An exposed helical surface offers a binder little to bury and many charges to satisfy. On this target, a MerR family transcriptional regulator from Selenomonadaceae, the site ran from a cluster of arginines, through acidic and polar side chains, to an aromatic end. The antibody Fv studied here had to match that changing chemistry while replacing the water around it.

Target sequence: MHEELLDAGCSPACQAEYDALPDDAARLCYLKRHRRRLVDELHRQQEKLSCLDYMIFELEQRGKGRDIV

Starting Fv: VH: EVQLVQSGAEVKKPGESLKISCKGSGYFFTPYYIGWVRQMPGKGLEWMGYIYPGDSEIRYSEKFKVQVTISADKSISTAYLQWSSLKASDTAMYYCARAHKYLDKPERFQVWGQGTLVTVSS VL: DIVMTQTPLSLSVTPGQPASISCRSSQSVQDSYGTDLLHWYLQKPGQSPQLLIYEADFRDSGVPDRFSGSGSGTDFTLKISRVEAEDVGVYYCMQNFQGRITFGQGTKVEIK

Predicted starting complex, target first:
């Protein structure tokens, strides 16, 4: 098991796919695609924070908590 | 839900000024780029420019740089596209669109407004 | 500016048959991380554009798997494996390399 891959968010299934690749060129391509998946995850988390911050703002303006969302 | 809601259709005469709007709702406005895209009747899409409301960074397409002004009022979650003197050739549909910021640049446009039709005729 | 050239500009397809659209850029749209900053949009009649494919080959959420993208650098392809009536509209490629955005001319897809 690659500790470096685990630290980069590569699950055991991801590591198995990486290990099965035939050469370093294929492995490099795989890691670059994994990087793009991580950027997508970063954007998904930013979207969640953005929606949450909107809800927090609405509550602070109204003093109520029932009708947001 | 995340939405971009644009101001209504406009009928104007050459030489008049115009400011159209794009209001973001359902999300925190400032940490996303808002871009403007023109579509002339029967033609393709043309990028005009974008703004990052968080720090008012603006970039224009060279074609549109002198022709329009892009701005935002983050206190009301609204971006604007503005002409000081309209021409008949400004007749088009205008879209706003939102993009994530990554590495100090906008990514692809993913959320689009409904469009504002601007008609400029005598 | 980076010029995006689409071919064909118009495509008439029998339902259930494949369609293929090419987009060529005047220079590479690949960033220093190896990501191709090339995206595909569909504009259905009377609607705003909608994202289909981003970064050459990633499908946006909710986009059917009959849509696929491929290519790298300067040459890109959008494929529809089996065209359906709801796929009618104008398809645009778009690049955002270095924060400069340009669209292709569009490819109108119709059912014959």
């Amino acid at each position: 098991m690659h500790e470096e891959l685990l630290d980069a968010g590569c699950s055991p299934a991801c590591q198995a796919e990486y290990d099965a690749l035939p050469d370093d060129a294929a492995r490099l391509c795989y890691l670059k695609r994994h990087r793009r998946r991580l950027v997508d995850e970063l954007h998904r988390q930013q979207e969640k924070l953005s929606c949450l911050d909107y809800m927090i703002f609405e509550l602070e303006q109204r003093g109520k908590g029932r009708d947001i969302v | 839900e995340v939405q971009l809601v644009q101001s209504g259709a406009e009928v104007k005469k050459p030489g008049e000024s115009l400011k159209i709007s794009c209001k973001g709702s359902g999300y925190f406005f400032t940490p996303y780029y808002i871009g403007w895209v023109r579509q002339m009747p029967g033609k393709g899409l043309e990028w005009m420019g974008y703004i990052y409301p968080g720090d008012s960074e603006i970039r224009y397409s060279e074609k549109f740089k002198v022709q329009v002004t892009i701005s935002a009022d983050k206190s009301i979650s609204t971006a604007y596209l503005q002409w000081s003197s309209l021409k008949a050739s400004d007749t088009a549909m205008y879209y706003c669109a939102r993009a994530h910021k990554y590495l100090d640049k906008p990514e692809r446009f993913q959320v689009w407004g409904q469009g504002t039709l601007v008609t400029v005729s005598s | 500016d980076i010029v995006m050239t689409q071919t064909p500009l118009s495509l008439s397809v029998t339902p259930g048959q494949p369609a293929s659209i090419s987009c060529r850029s005047s220079q590479s749209v690949q960033d220093s991380y190896g990501t191709d900053l090339l995206h595909w949009y569909l504009q259905k009649p009377g609607q705003s554009p909608q994202l289909l494919i981003y970064e050459a080959d990633f499908r946006d959420s909710g986009v059917p798997d009959r849509f696929s993208g491929s290519g790298s650098g300067t040459d890109f392809t959008l494929k529809i494996s089996r065209v359906e009536a709801e796929d009618v509209g104008v398809y645009y490629c778009m690049q955002n390399f270095q924060g400069r955005i340009t669209f292709g001319q569009g490819t109108k897809v119709e059912i014959k």

All structures and outcomes here were computed, and no affinity was measured. Binder residues carry H: or L: for the heavy or light chain, and unprefixed residues belong to the target. Numbering is sequential along each chain, not by an antibody scheme.

In the starting model, the light chain faced the arginines, with L:Glu55 paired to Arg36 and L:Asp57 to Arg33 and Arg36. CDR-H3 covered the middle, where H:Arg108 met Asp40 and H:Arg98 met Glu47, and CDR-H1 lay along Gln46, Ser50 and Asp53. Each candidate was made from the best design so far, called the parent.

## Candidate 1

After H:E107L and L:T35N, the binder showed a predicted loss in affinity relative to the parent. H:Glu107 in CDR-H3 had hydrogen-bonded to His43, and L:Thr35 in CDR-L1 had rested against Arg36. Leucine cannot supply that side-chain bond, but the candidate could not be placed reliably on the target, so the cause remained uncertain. The starting design was kept.

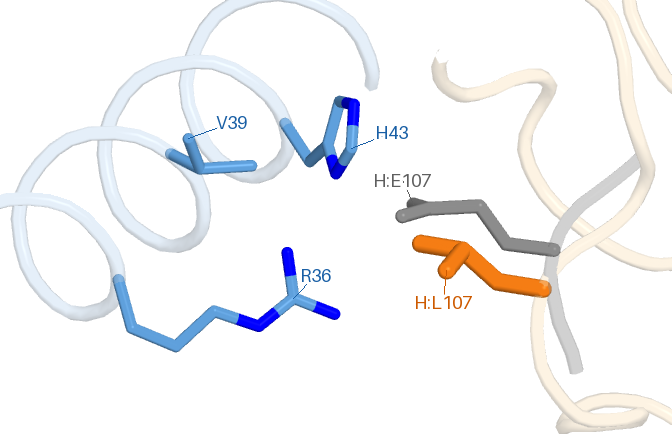
H:E107L near Arg36, Val39 and His43, with the old side chain gray, the new one orange and target residues blue. In every panel, a dashed line is a polar contact in that particular model; some don't hold up in repeat predictions, and the text doesn't count them.

## Candidate 2

The model indicated that H:F28T with L:D57Y weakened the interface. H:Phe28 in CDR-H1 had lain against Ser50 and Asp53, with backbone hydrogen bonding to Ser50, while L:Asp57 in CDR-L2 had paired with the arginines. No dependable pose emerged. Losing either an aromatic surface or a complementary charge could have been responsible, and both mutations were dropped.

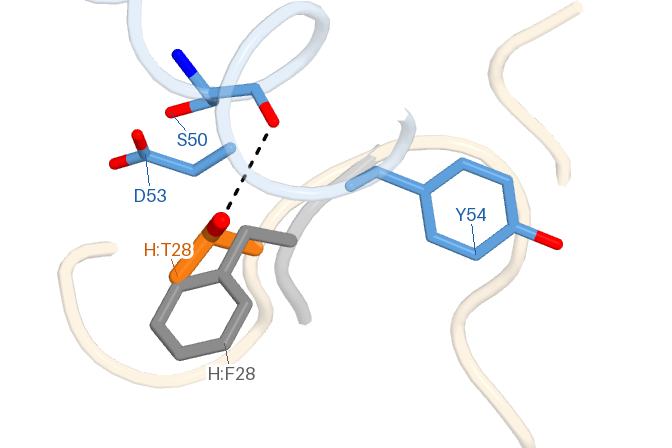
H:F28T beside Ser50, Asp53 and Tyr54.

## Candidate 3

In brief, the prediction for H:G26M with H:H100V was far better. H:Gly26 in CDR-H1 had only grazed Cys51 and Tyr54, whereas methionine packed against Tyr54. In CDR-H3, valine kept the histidine's contact with His43 but gave up its packing and hydrogen bond with Gln46. A flexible, polarizable thioether suits an aromatic ring, making methionine a plausible source of the gain, although the mutations were not tested separately. This candidate became the parent.

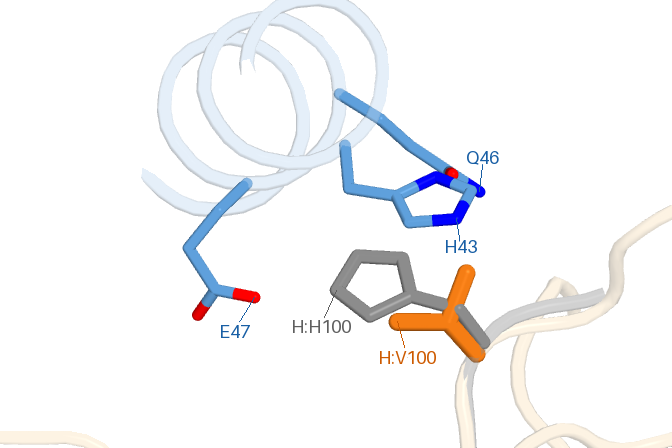
H:H100V beside His43, Gln46 and Glu47.

## Candidate 4

When H:Y27E with H:F28Q was set against the parent, the predicted advantage lay heavily with the parent. H:Tyr27 had scarcely reached Ser50 and Tyr54, but its neighbour H:Phe28 had sat directly on the helix. Exchanging both rings for flexible polar side chains may have cost packing or unsettled CDR-H1, though there was no trustworthy structure to show it. Neither mutation was kept.

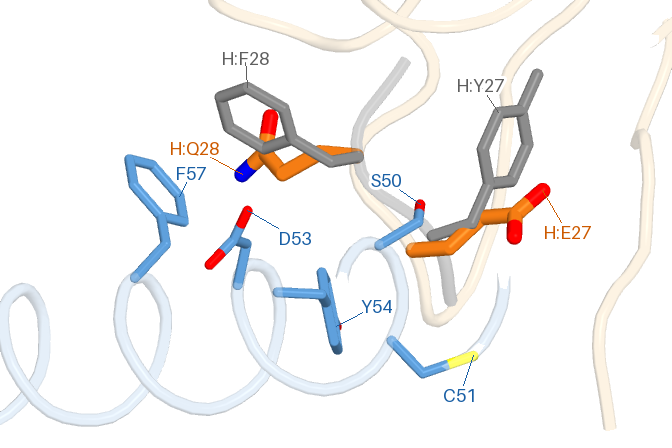
H:Y27E and H:F28Q with Ser50, Cys51, Asp53, Tyr54 and Phe57.

## Candidate 5

The candidate carrying H:M26G and L:T35N greatly underperformed the parent in predicted binding. Returning to glycine removed the side chain that had covered Tyr54, and asparagine replaced the threonine against Arg36. The complex was too uncertain to interpret. The result was consistent with a useful methionine, but L:T35N had now appeared in two losing candidates and could have contributed. The parent stood.

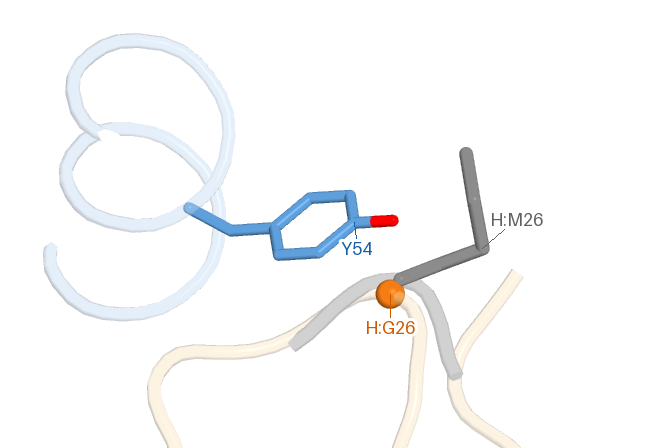
H:M26G beside Tyr54.

## Candidate 6

With H:Y32V and L:F58L, the Fv was predicted to bind much less strongly than the parent. H:Tyr32 in CDR-H1 had hydrogen-bonded to Glu47 and touched Ser50, and L:Phe58 in CDR-L2 had lain among Arg33, Arg36 and Arg37. The smaller aliphatic replacements offered neither a hydroxyl for the carboxylate nor a flat face for the arginines. Without a credible pose, either explanation remained an inference. The pair was discarded.

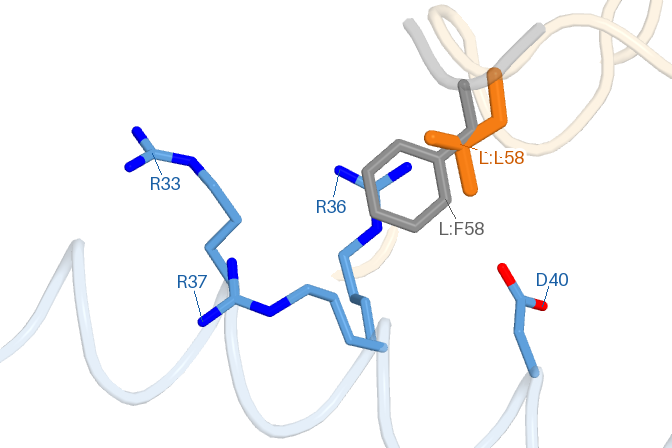
L:F58L with Arg33, Arg36, Arg37 and Asp40.

## Candidate 7

H:Y27Q and H:V100N brought a large loss in computed affinity. Locally, little seemed amiss: glutamine packed against Cys51 and Tyr54, and asparagine retained the contact with His43. However, H:Phe28 now touched Cys51 and lost both its packing and its backbone hydrogen bonding with Ser50. Backbone bonds demand precise geometry, so CDR-H1 had probably slipped at a cost that the new contacts could not repay. The parent was retained.

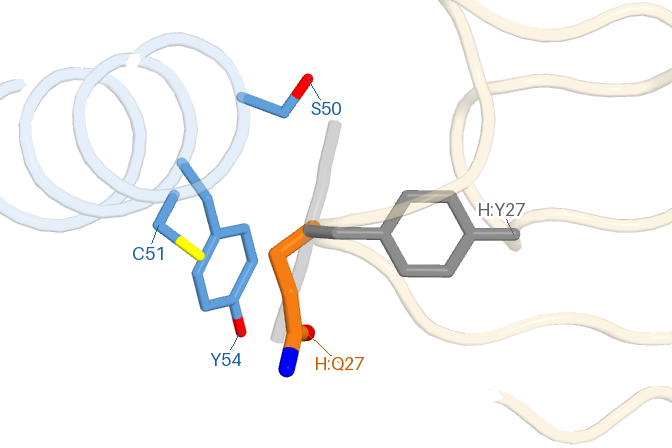
H:Y27Q beside Ser50, Cys51 and Tyr54.

## Candidate 8

According to the model, H:P31Y with H:V100Y strengthened the interface. H:Pro31 in CDR-H1 had only brushed Gln46, but tyrosine spread over Leu49, Ser50 and Asp53 and hydrogen-bonded to Asp53. H:Tyr100 kept the His43 contact and added packing and a hydrogen bond with Glu47. A like-charge approach between L:Glu55 and Asp40 also disappeared.

Each tyrosine thus covered helical surface while bonding to a carboxylate, a combination that appeared to suit this partly polar face. Their separate shares were unknown, and both passed into the new parent.

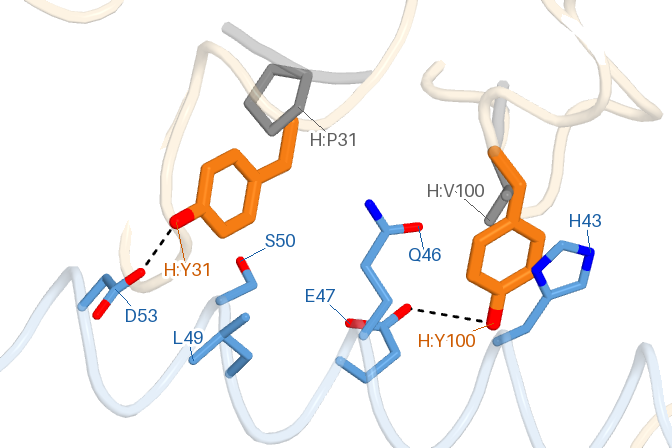
H:P31Y and H:V100Y with His43, Gln46, Glu47, Leu49, Ser50 and Asp53.

## Candidate 9

In a word, the prediction for H:F28I with H:R108P was worse. Isoleucine still lay against Ser50 and Asp53 and also reached Tyr54, but the backbone-to-backbone bond with Ser50 was gone. Proline in CDR-H3 abolished the salt bridge to Asp40. Elsewhere, Arg36 gained contacts with H:Glu107 and L:Tyr54 while losing L:Thr35 and its backbone bond with L:Glu55, and H:Tyr100 no longer packed against Glu47. The rearrangement apparently failed to compensate, and the parent remained.

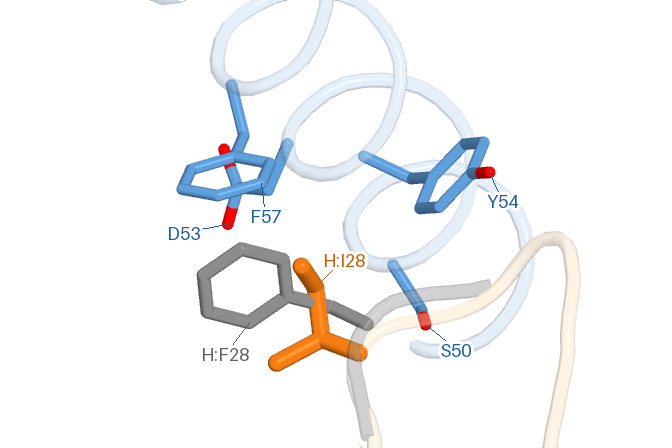
H:F28I with Ser50, Asp53, Tyr54 and Phe57.

## Candidate 10

The comparison of H:Y100N and L:F58E with the parent ended in an approximate tie in predicted binding. Asparagine held His43 but not Glu47. Glutamate traded the phenylalanine's broad contact with the arginines for a salt bridge to Arg33, and H:Arg108 lost its bridge to Asp40. The new charge pair may have offset these losses, or the lost contacts may have been worth little. The parent was not replaced.

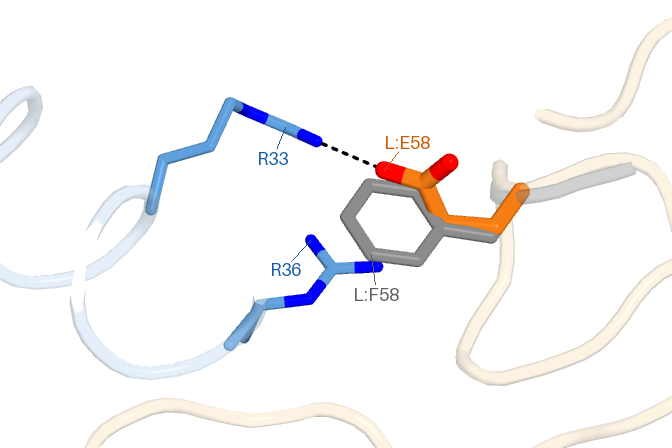
L:F58E near Arg33 and Arg36, with the old binder laid onto the new pose.

## Candidate 11

The modelled binding of the candidate with H:M26W and H:Y102W fell short of the parent's. H:Trp26 still met Tyr54. In CDR-H3, H:Trp102 preserved the packing against Val39, Leu42 and His43 but lacked the tyrosine's hydrogen bond to Arg35. The larger rings found no new partners, and the missing bond was the visible cost, although a poorer fit at H:26 could not be excluded. Neither tryptophan was adopted.

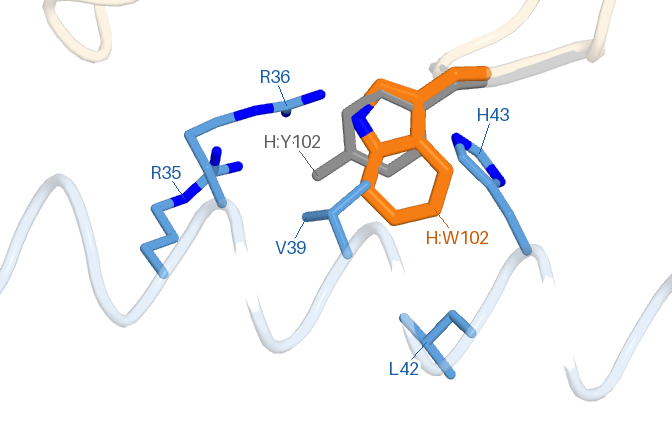
H:Y102W with Arg35, Arg36, Val39, Leu42 and His43.

## Candidate 12

With L:T35D and L:F58K, the Fv was expected to bind far less strongly than the parent. Despite its complementary charge, aspartate only skirted Arg35 and Arg36, where threonine had packed against Arg36. Lysine gave up the ring's packing and formed a salt bridge with Asp40, but lay close to the positive Arg36. The bridges from H:Arg108 to Asp40 and from L:Asp57 to Arg33 were lost, while H:Gln110 gained a hydrogen bond to Glu47. An added cation plausibly disrupted the existing charge network. The candidate was set aside.

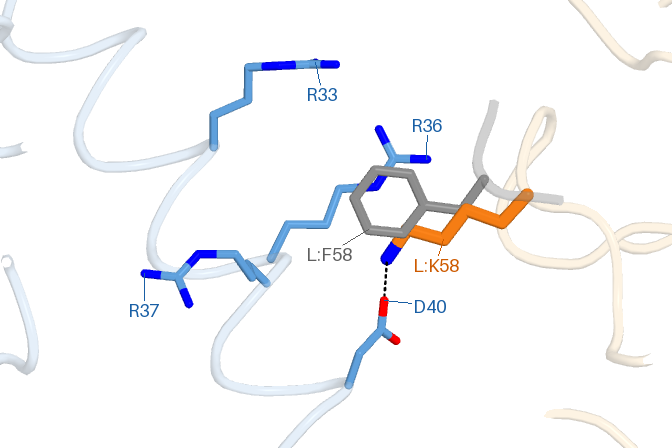
L:F58K with Arg33, Arg36, Arg37 and Asp40.

## Candidate 13

After H:M26G and H:Y31I, predicted affinity fell below the parent's. Glycine made only glancing contact with Cys51 and Tyr54. Isoleucine settled against Gln46, leaving the tyrosine's patch of Leu49, Ser50 and Asp53, and H:Tyr100 lost its packing with Glu47. Both mutations shortened the reach of CDR-H1, which probably explained the decline, and neither was carried forward.

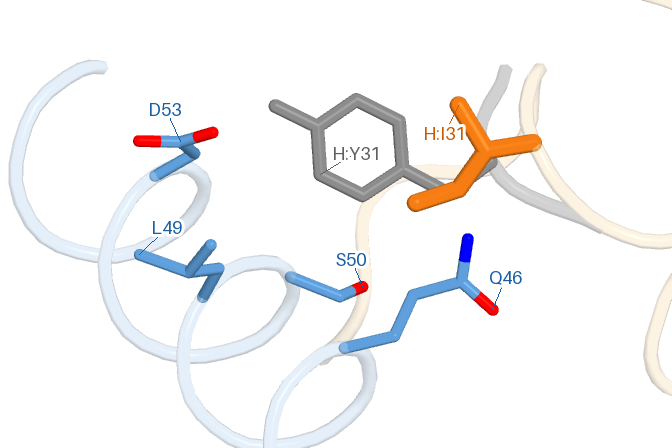
H:Y31I with Gln46, Leu49, Ser50 and Asp53.

## Candidate 14

The model gave a weaker interface for H:Y31T with H:K101Y. H:Thr31 made a backbone hydrogen bond with Gln46 in place of the tyrosine's packing and its bond to Asp53. At H:101 in CDR-H3, tyrosine stayed as marginal to His43 and Gln46 as lysine had been. The contacts therefore pointed to H:31, without ruling out an indirect effect at H:101. The parent was kept.

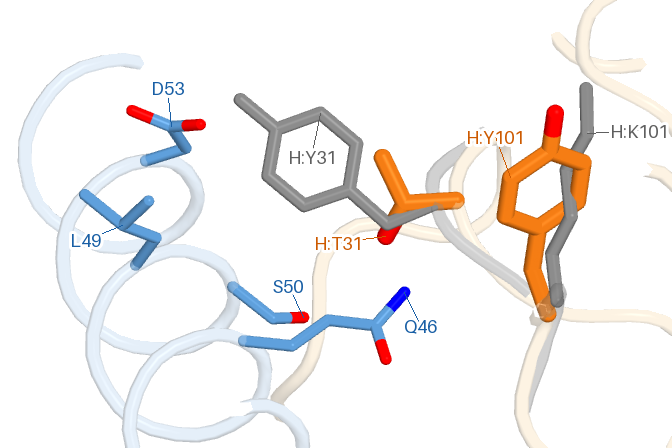
H:Y31T and H:K101Y with Gln46, Leu49, Ser50 and Asp53.

## Candidate 15

Put briefly, H:Y31L with H:Y100H was predicted to be far worse. Leucine hardly reached Gln46 and reproduced none of the contacts of H:Tyr31. Histidine stayed against His43 and hydrogen-bonded to Gln46, as in the starting design, but no longer engaged Glu47. Giving up tyrosine contacts with Asp53 and Glu47 together was the likely cost, and the parent again stood.

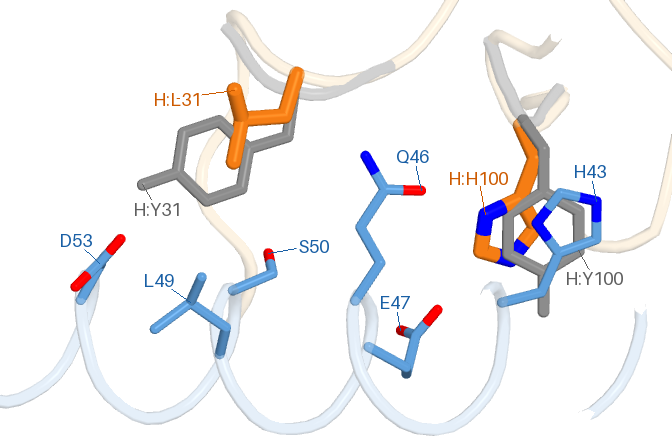
H:Y31L and H:Y100H with His43, Gln46, Glu47, Leu49, Ser50 and Asp53.

## The resulting design

The best design was candidate 8, which carried H:G26M, H:P31Y and H:H100Y relative to the start, with an unchanged light chain. Its interface was modelled with confidence, and its predicted binding was far better than that of the starting Fv.

Final Fv: VH: EVQLVQSGAEVKKPGESLKISCKGSMYFFTYYYIGWVRQMPGKGLEWMGYIYPGDSEIRYSEKFKVQVTISADKSISTAYLQWSSLKASDTAMYYCARAYKYLDKPERFQVWGQGTLVTVSS VL: DIVMTQTPLSLSVTPGQPASISCRSSQSVQDSYGTDLLHWYLQKPGQSPQLLIYEADFRDSGVPDRFSGSGSGTDFTLKISRVEAEDVGVYYCMQNFQGRITFGQGTKVEIK

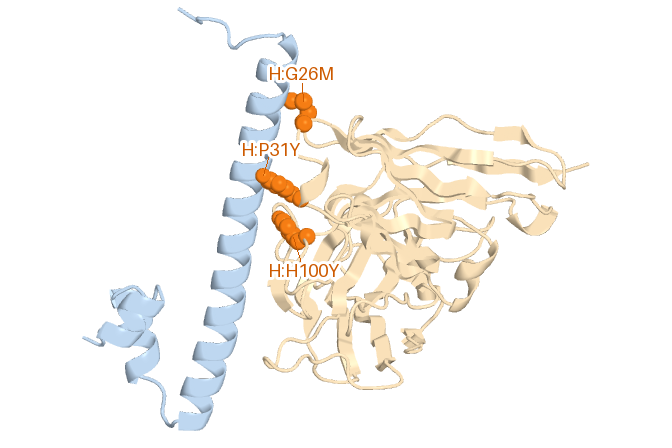
The final complex, with the target pale blue, the binder pale orange and the side chains that differ from the start as orange spheres.

Toward the aromatic end of the site, the predictions favored methionine at H:26 against Tyr54, phenylalanine at H:28 with its backbone bonded to Ser50, and tyrosines at H:31 and H:32 that combined packing with hydrogen bonds to Asp53 and Glu47. In the middle, they favored H:Tyr102 across Val39, Leu42 and His43 with a bond to Arg35, supported by H:Glu107 at His43 and by H:Arg98 and H:Arg108 opposite the carboxylates. Tyrosine served well at H:100, although asparagine was tolerated alongside L:F58E. The arginine cluster was matched by acidic side chains at L:55 and L:57, threonine at L:35, and phenylalanine, or possibly glutamate, at L:58.

The predictions disfavored candidates that placed a positive charge beside the arginines, shortened H:26 or H:31, removed the rings at H:27 or H:28, or traded established hydrogen bonds for bulk alone. Because mutations came in pairs, these preferences by position remained inferences. Taken together, they favored side chains that covered more of the helix and satisfied its polar groups while leaving the backbone contact with Ser50 in place.